# Fitting a nanobody to the 24 kD subunit of NADH:ubiquinone oxidoreductase

A binder at this site had to satisfy exposed backbone groups, cover aromatic and aliphatic side chains, and accommodate neighbouring charges of both signs. The target was the NADH:ubiquinone oxidoreductase 24 kD subunit of Desulfomonile tiedjei. All structures and outcomes described here were computed, and none was checked by experiment.

Target sequence: MRVITVCVGSACHLKGSHEIIDYFKKAIKDARLDSEVELKGTFCMDKCTEGVNILIDEDPFHASSVDDAHQIFQTEILQKRK

Starting nanobody: QVQLQESGGGLVQAGGSLRLSCAASGTIYNIDSDGWYRQAPGKERELVAGINSDGRTVYADSVKGRFTISRDNAKNTVYLQMNSLKPEDTAVYYCAVIVYPDYSKTEMELYWGQGTQVTVSS

The predicted pose of the binder on its target:
Amino acid sequence: MRVITVCVGSACHLKGSHEIIDYFKKAIKDARLDSEVELKGTFCMDKCTEGVNILIDEDPFHASSVDDAHQIFQTEILQKRK
Amino acid sequence: QVQLQESGGGLVQAGGSLRLSCAASGTIYNIDSDGWYRQAPGKERELVAGINSDGRTVYADSVKGRFTISRDNAKNTVYLQMNSLKPEDTAVYYCAVIVYPDYSKTEMELYWGQGTQVTVSS
């Protein structure tokens, strides 16, 4: 079981985190990973000068856009599921 | 759908206290995490306090030591105890919840309350 955690944090990232969560929901379903990947949200204090905080298991990432979230999903989830 | 009903807002003098409540109802499956945000006129909505699934809490620096978030799982209700209130705490306060319908590991949802006004006079 892999875990994606998205920070639902400060106002400057609130819309961005929602869009990234929606992206991950669709990406997991499209890849048929529903039984292998858990998607979680968490409330955290973040910084407006950084992208949305994301954890893949325990590894930290930042995404400033859905395109960044797509790249993270490709490299950390899809390319590593073998 | 989840419905969130906030209560406990109002007018209070500086130094006073209020307790906000946010009751969740409707087609609730599993509330995982709860948060309180606030928005003052002309400002962006900001996270004030959160209580996450592991029981850990987070607080904005401006409210640490004065505000306490807590949860009553039996009532599906989250509280924000606000002590030593200051005029700068004046805002509309919104609760937010993270929910997993059908216990799905991939179907995380975020819901918002309607907001409750808190006004702190000097």

Numbering is sequential along each chain and follows no antibody scheme. Residues belong to the nanobody unless assigned to the target.

In the starting model, all three CDRs and the framework converged on target F43, while CDR3 also followed the target strand from E38 onward and reached helix residues K25 and K29 of the target. Each trial modified the best design so far, the incumbent, and only improvements were carried forward.

## The target strand and adjoining helix

In trial 1, S33R+K105Q sharply lowered predicted affinity. S33 had rested on target F43, and K105 against target E38 and L39. The variant could not be placed reliably, so neither swap could be singled out.

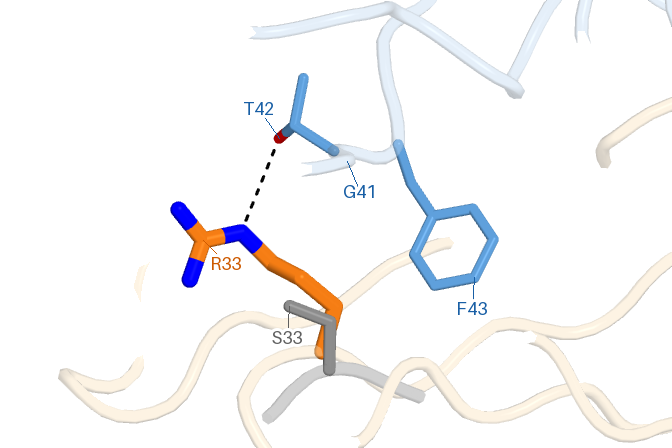
S33R near target G41, T42 and F43, with the old side chain gray, the new one orange and target residues blue. The close-ups each come from a single predicted structure, whose polar contacts are dashed; the text follows the consensus of the predictions, so the two can differ.

When trial 2 introduced D34Q+I98R, modelled binding was greatly weakened. D34 had only grazed target F43, whereas I98 had covered target G41, T42 and F43. No dependable structure emerged, but burying arginine's charge there was plausibly costly.

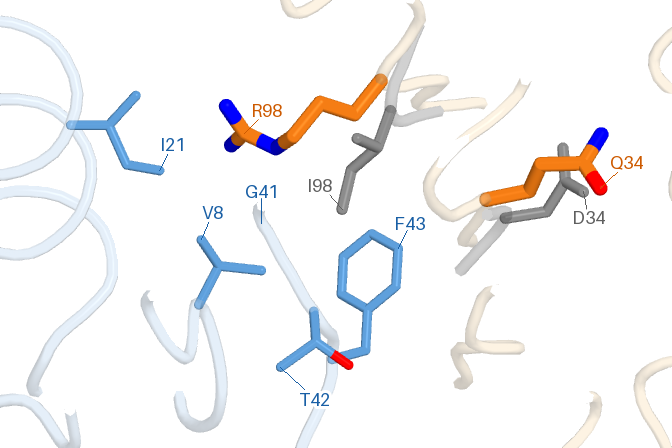
I98R and D34Q with target V8, I21 and F43.

Relative to the incumbent, G35S+Y100S+K105E (trial 3) was predicted to bind far worse. G35 had skirted target F43, Y100 had engaged target K40 and G41, and K105 had lain against target E38. Crowding, lost packing and repulsion between glutamates were all possible, although the new arrangement was uncertain.

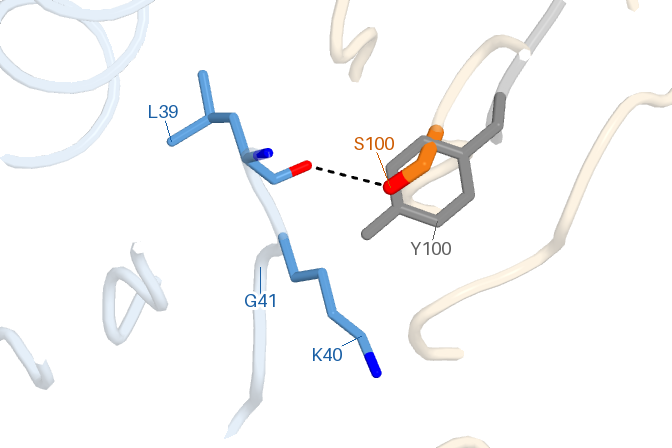
Y100S beside target L39, K40 and G41.

For S104D+K105R in trial 4, the predicted outcome was a gain of affinity, and the pair entered the incumbent. Where S104 had lacked a steady partner, aspartate formed a salt bridge with target K29. Arginine kept the backbone hydrogen bond to target L39 and added a salt bridge with target E38. Together these pairings apparently outweighed the nearby like charges of target D34 and K40.

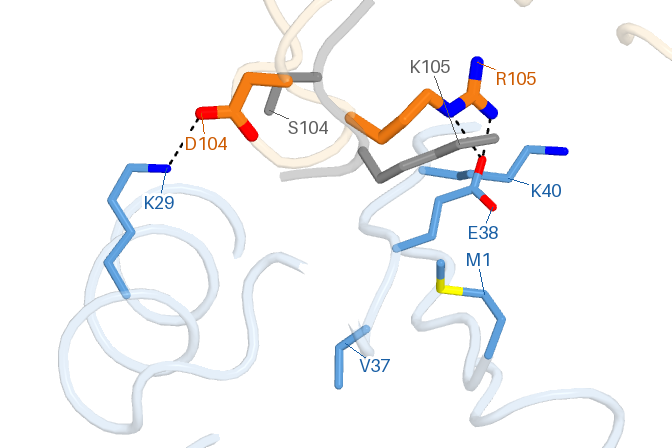
K105R and S104D with target K29, E38 and K40.

## The aromatic patch and its flanks

According to the model, D34R (trial 5) probably did not alter affinity, and it was set aside. Both side chains merely brushed target F43, which may explain why a charge reversal was tolerated.

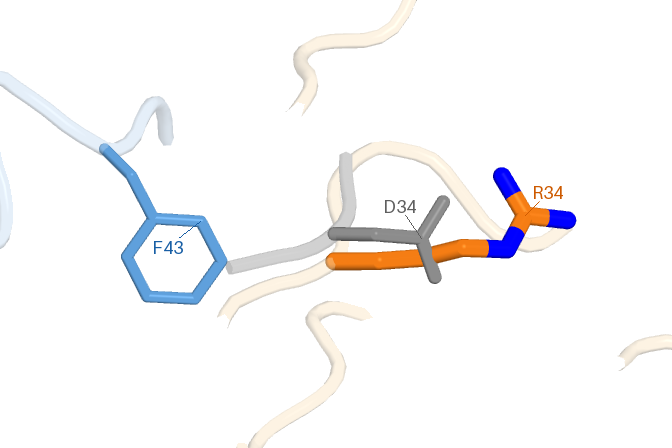
D34R near target F43.

With G35Y introduced in trial 6, computed binding became much weaker. Glycine had sat at the margin of target F43, and the variant found no credible binding geometry. There was probably no room for another ring.

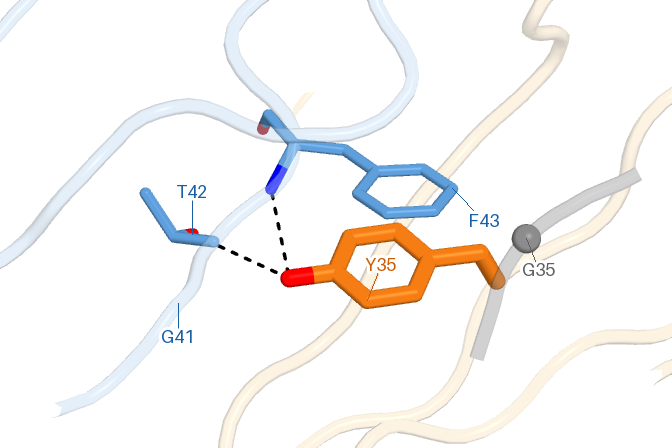
G35Y with target G41, T42 and F43.

Compared with the incumbent, S53T+Y59D+R105G (trial 7) was expected to bind worse. Positions 53 and 59 were peripheral before and after. Glycine at 105 gave up the salt bridge to target E38 and the backbone bond to target L39, and D104 parted from target K29. A loosened CDR3 was a likely cause, though R105G was not tried alone.

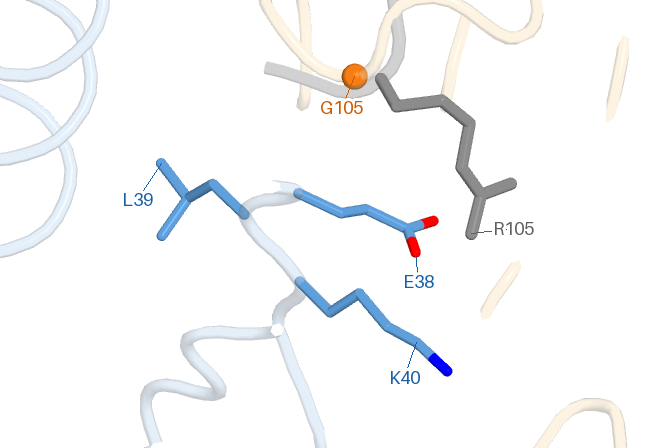
R105G beside target E38, L39 and K40.

For G35I in trial 8, the prediction was a large loss of affinity. A branched side chain replaced the glycine bordering target F43, and the complex could no longer be modelled with confidence. The parallel with tyrosine suggested that bulk itself was the obstacle.

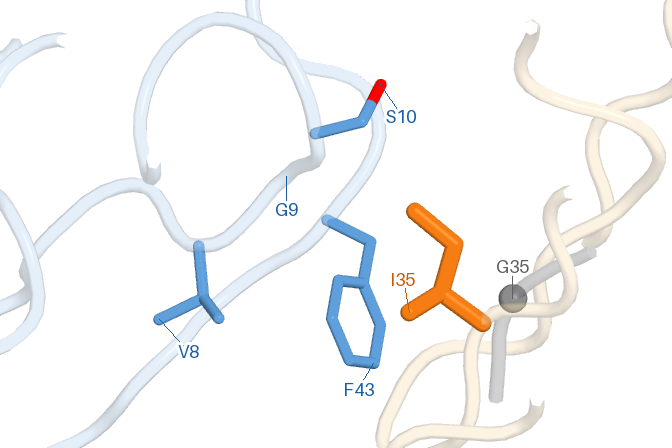
G35I with target V8, G9 and F43.

## CDR3 between helix and strand

In trial 9, M108I raised predicted affinity and joined the incumbent. Isoleucine retained contact with target I21 and K40 and the backbone hydrogen bond to target K25, while exchanging target G41 for L39. Its compact, branched shape may have suited this nonpolar surface better than flexible methionine. Elsewhere, D32 and S33 gained hydrogen bonds to the backbone of target G41, while N52 lost its bonds to target T42 and F43, and R105 its salt bridge.

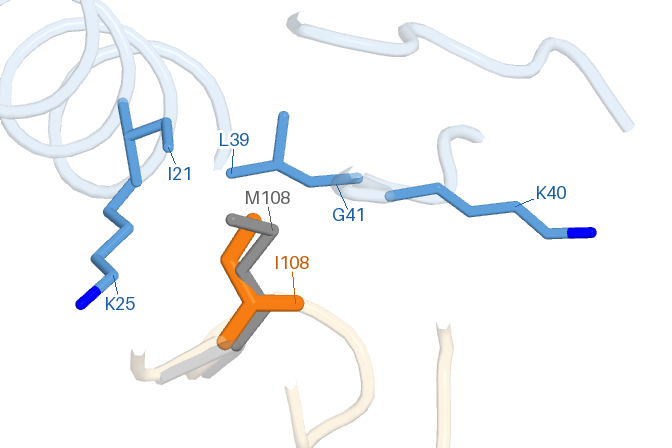
M108I among target I21, K25, L39 and K40.

When trial 10 brought in S33I+E107R, modelled binding fell steeply. Isoleucine removed a small side chain hydrogen-bonded beside target G41 and T42, and arginine reversed a charge paired with target K25 and K29. Without a trustworthy structure, crowding and repulsion remained conjectures.

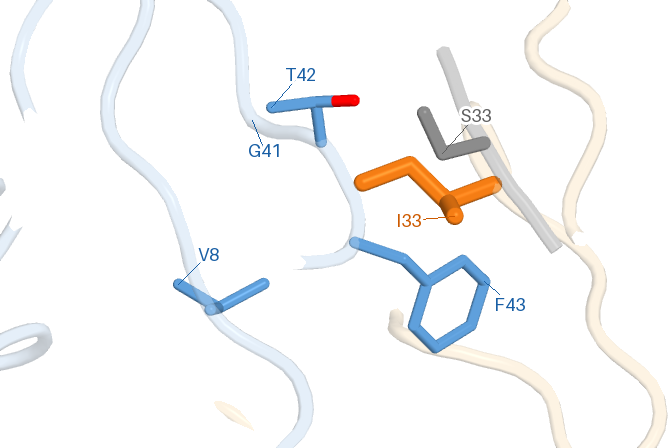
S33I near target G41, T42 and F43.

Against the incumbent, R105N+I108M (trial 11) was predicted to bind far worse. Asparagine still touched target E38 but lost target K40 and the hydrogen bond to target L39. Methionine regained target G41, while D32 and S33 lost their bonds to it. Undoing M108I probably accounted for part of the decline.

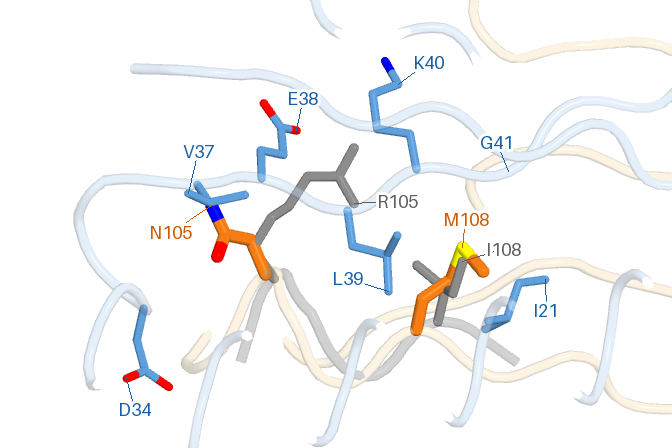
I108M and R105N with target I21, E38, L39 and G41.

For V97M+R105D in trial 12, the computed outcome was a loss of affinity. Position 97 stayed marginal to target F43, whereas aspartate at 105 abandoned arginine's hold on target E38, L39 and K40. Its short reach and negative charge may have been responsible, despite a new salt bridge between D32 and target K40.

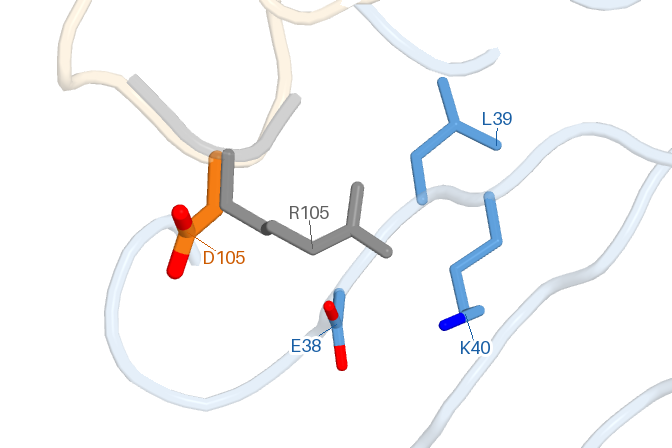
R105D beside target E38, L39 and K40.

## The hydrophobic centre and its rim

The model indicated that I98L (trial 13) lowered affinity. Leucine met the same target residues, V8, G41, T42 and F43, so its own contacts did not explain the result. Moving the branch point may have subtly disturbed the fit, since contacts also shifted at S33, N52 and R105.

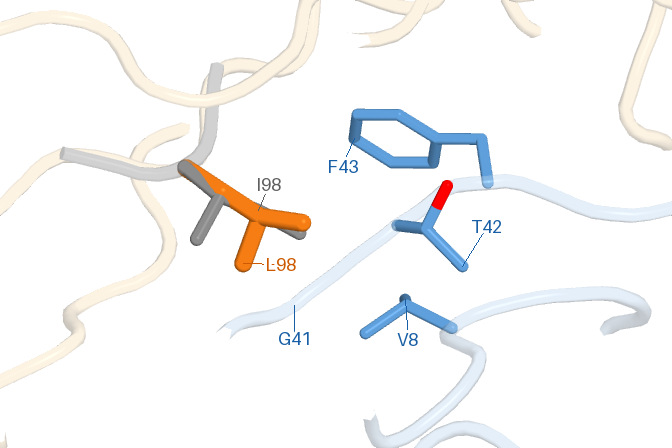
I98L with target V8, G41, T42 and F43.

Once I98L+Y100F+Y103T was introduced in trial 14, predicted binding was much weaker. Leucine again kept its partners, F100 reached target L39, and position 103 remained uninvolved. The loss exceeded that of I98L alone, suggesting a cost from the tyrosine swaps in this setting, perhaps through loop shape.

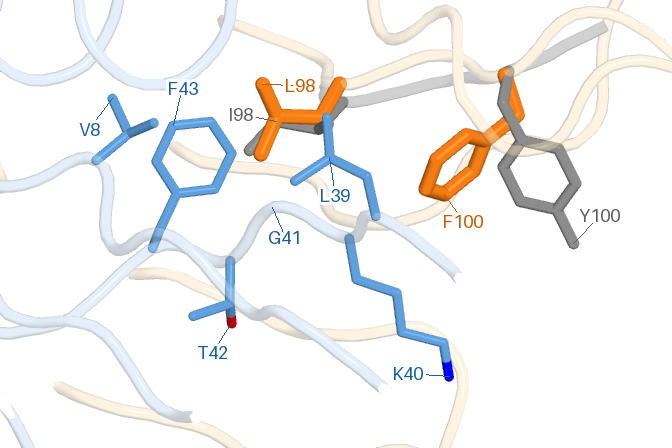
I98L and Y100F with target V8, L39 and F43.

Relative to the incumbent, S33Y+R105K (trial 15) was expected to bind far worse. Tyrosine kept a hydrogen bond to target T42 but lost that to target G41, and lysine no longer touched target K40. L47 and A60 also lost contact with target C44 and M45, respectively, as though the larger ring had displaced the nanobody.

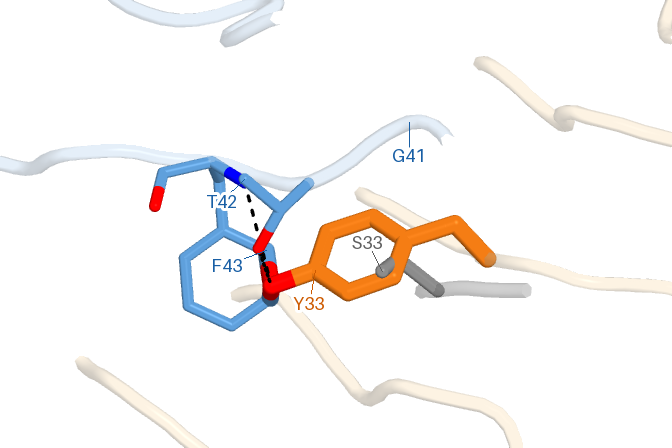
S33Y beside target G41, T42 and F43.

For S33K+G35L+A96I in trial 16, a large loss of affinity was predicted. All three swaps enlarged small residues around target F43, and no reliable complex resulted. Overcrowding seemed likely, in keeping with the single swaps at G35.

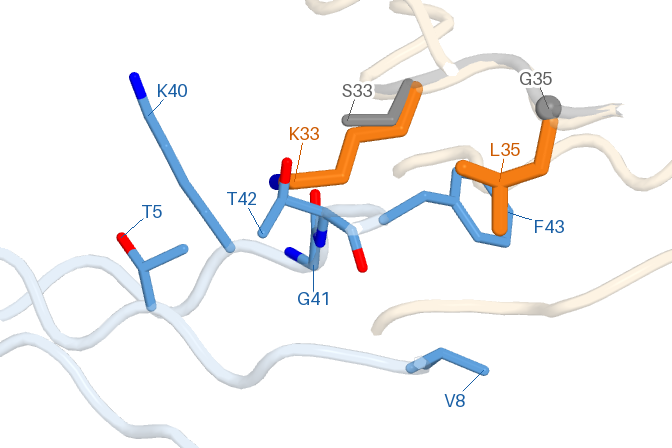
S33K and G35L overlaid on the earlier design's pose, with target V8, K40 and F43.

In trial 17, V58L+I98A+L110Y greatly reduced computed affinity. V58 had contacted target M45, and I98 and L110 had both met target F43. The variant's placement was uncertain, but alanine may have left a cavity while the larger residues crowded its surroundings.

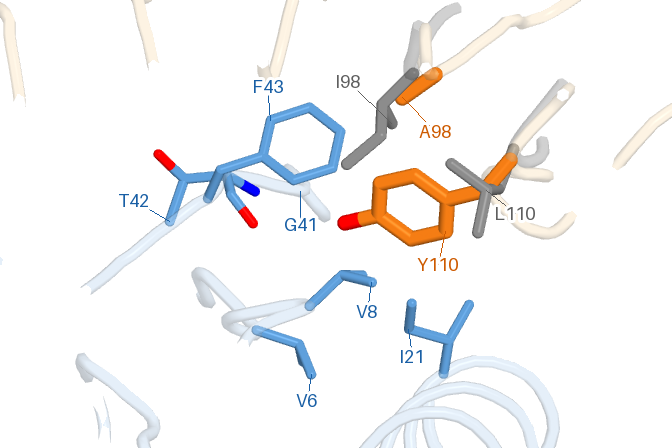
I98A and L110Y overlaid on the earlier design's pose, with target V8, I21 and F43.

When trial 18 added D32E+S33Y+I108F, modelled binding was severely weakened. D32 and S33 had bonded to target G41, and I108 had nestled against target I21 and L39. Each replacement was larger and could have clashed, though no convincing structure was available to show which.

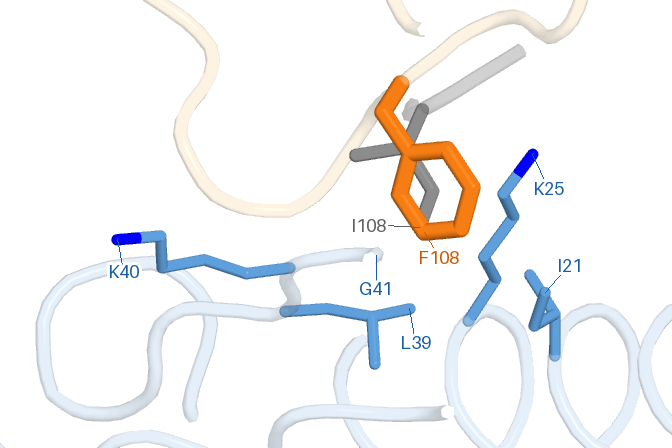
I108F among target I21, K25 and L39.

Compared with the incumbent, S33A+N52S+Y100F (trial 19) was predicted to bind better, and it was adopted. Alanine stayed against target T42 and F43 without serine's hydrogen bonds. Position 52 still only skimmed target T42, and position 100 had no lasting partner before or after. The contacts did not explain the gain, although shedding polar groups may have made water easier to displace.

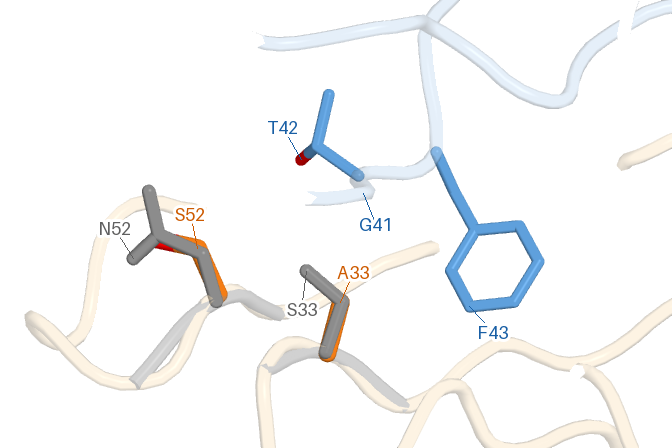
S33A and N52S near target G41, T42 and F43.

## The interface as a whole

The best design overall carried S33A+N52S+Y100F+S104D+K105R+M108I and was predicted to bind far better than the start, with a confidently modelled interface.

Final nanobody: QVQLQESGGGLVQAGGSLRLSCAASGTIYNIDADGWYRQAPGKERELVAGISSDGRTVYADSVKGRFTISRDNAKNTVYLQMNSLKPEDTAVYYCAVIVFPDYDRTEIELYWGQGTQVTVSS

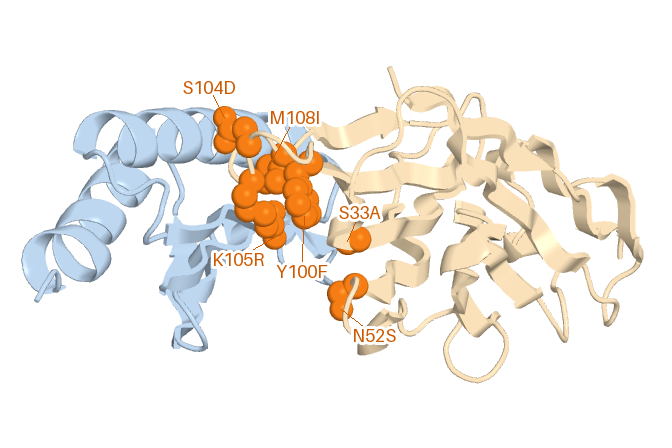
The final complex, with the target pale blue, the nanobody pale orange and side chains that differ from the start as orange spheres.

The predictions favored a close, largely nonpolar fit around target F43, supplied by A33, Y37, L47, A96, I98 and L110. Isoleucine was preferred to leucine at 98 and to methionine at 108, where it lay between the target's helix and strand. At the charged end, the favored design set acidic D104 and E107 against the target's helical lysines, and R105 along target E38 to K40.

The predictions argued for keeping glycine at 35 and a small residue at 33. Designs that enlarged position 33, replaced R105 or reversed the charge at 107 all fared worse, although those swaps were only tried alongside others. The clearest things to avoid were added bulk at 35 and a change of shape at 98, both beside target F43.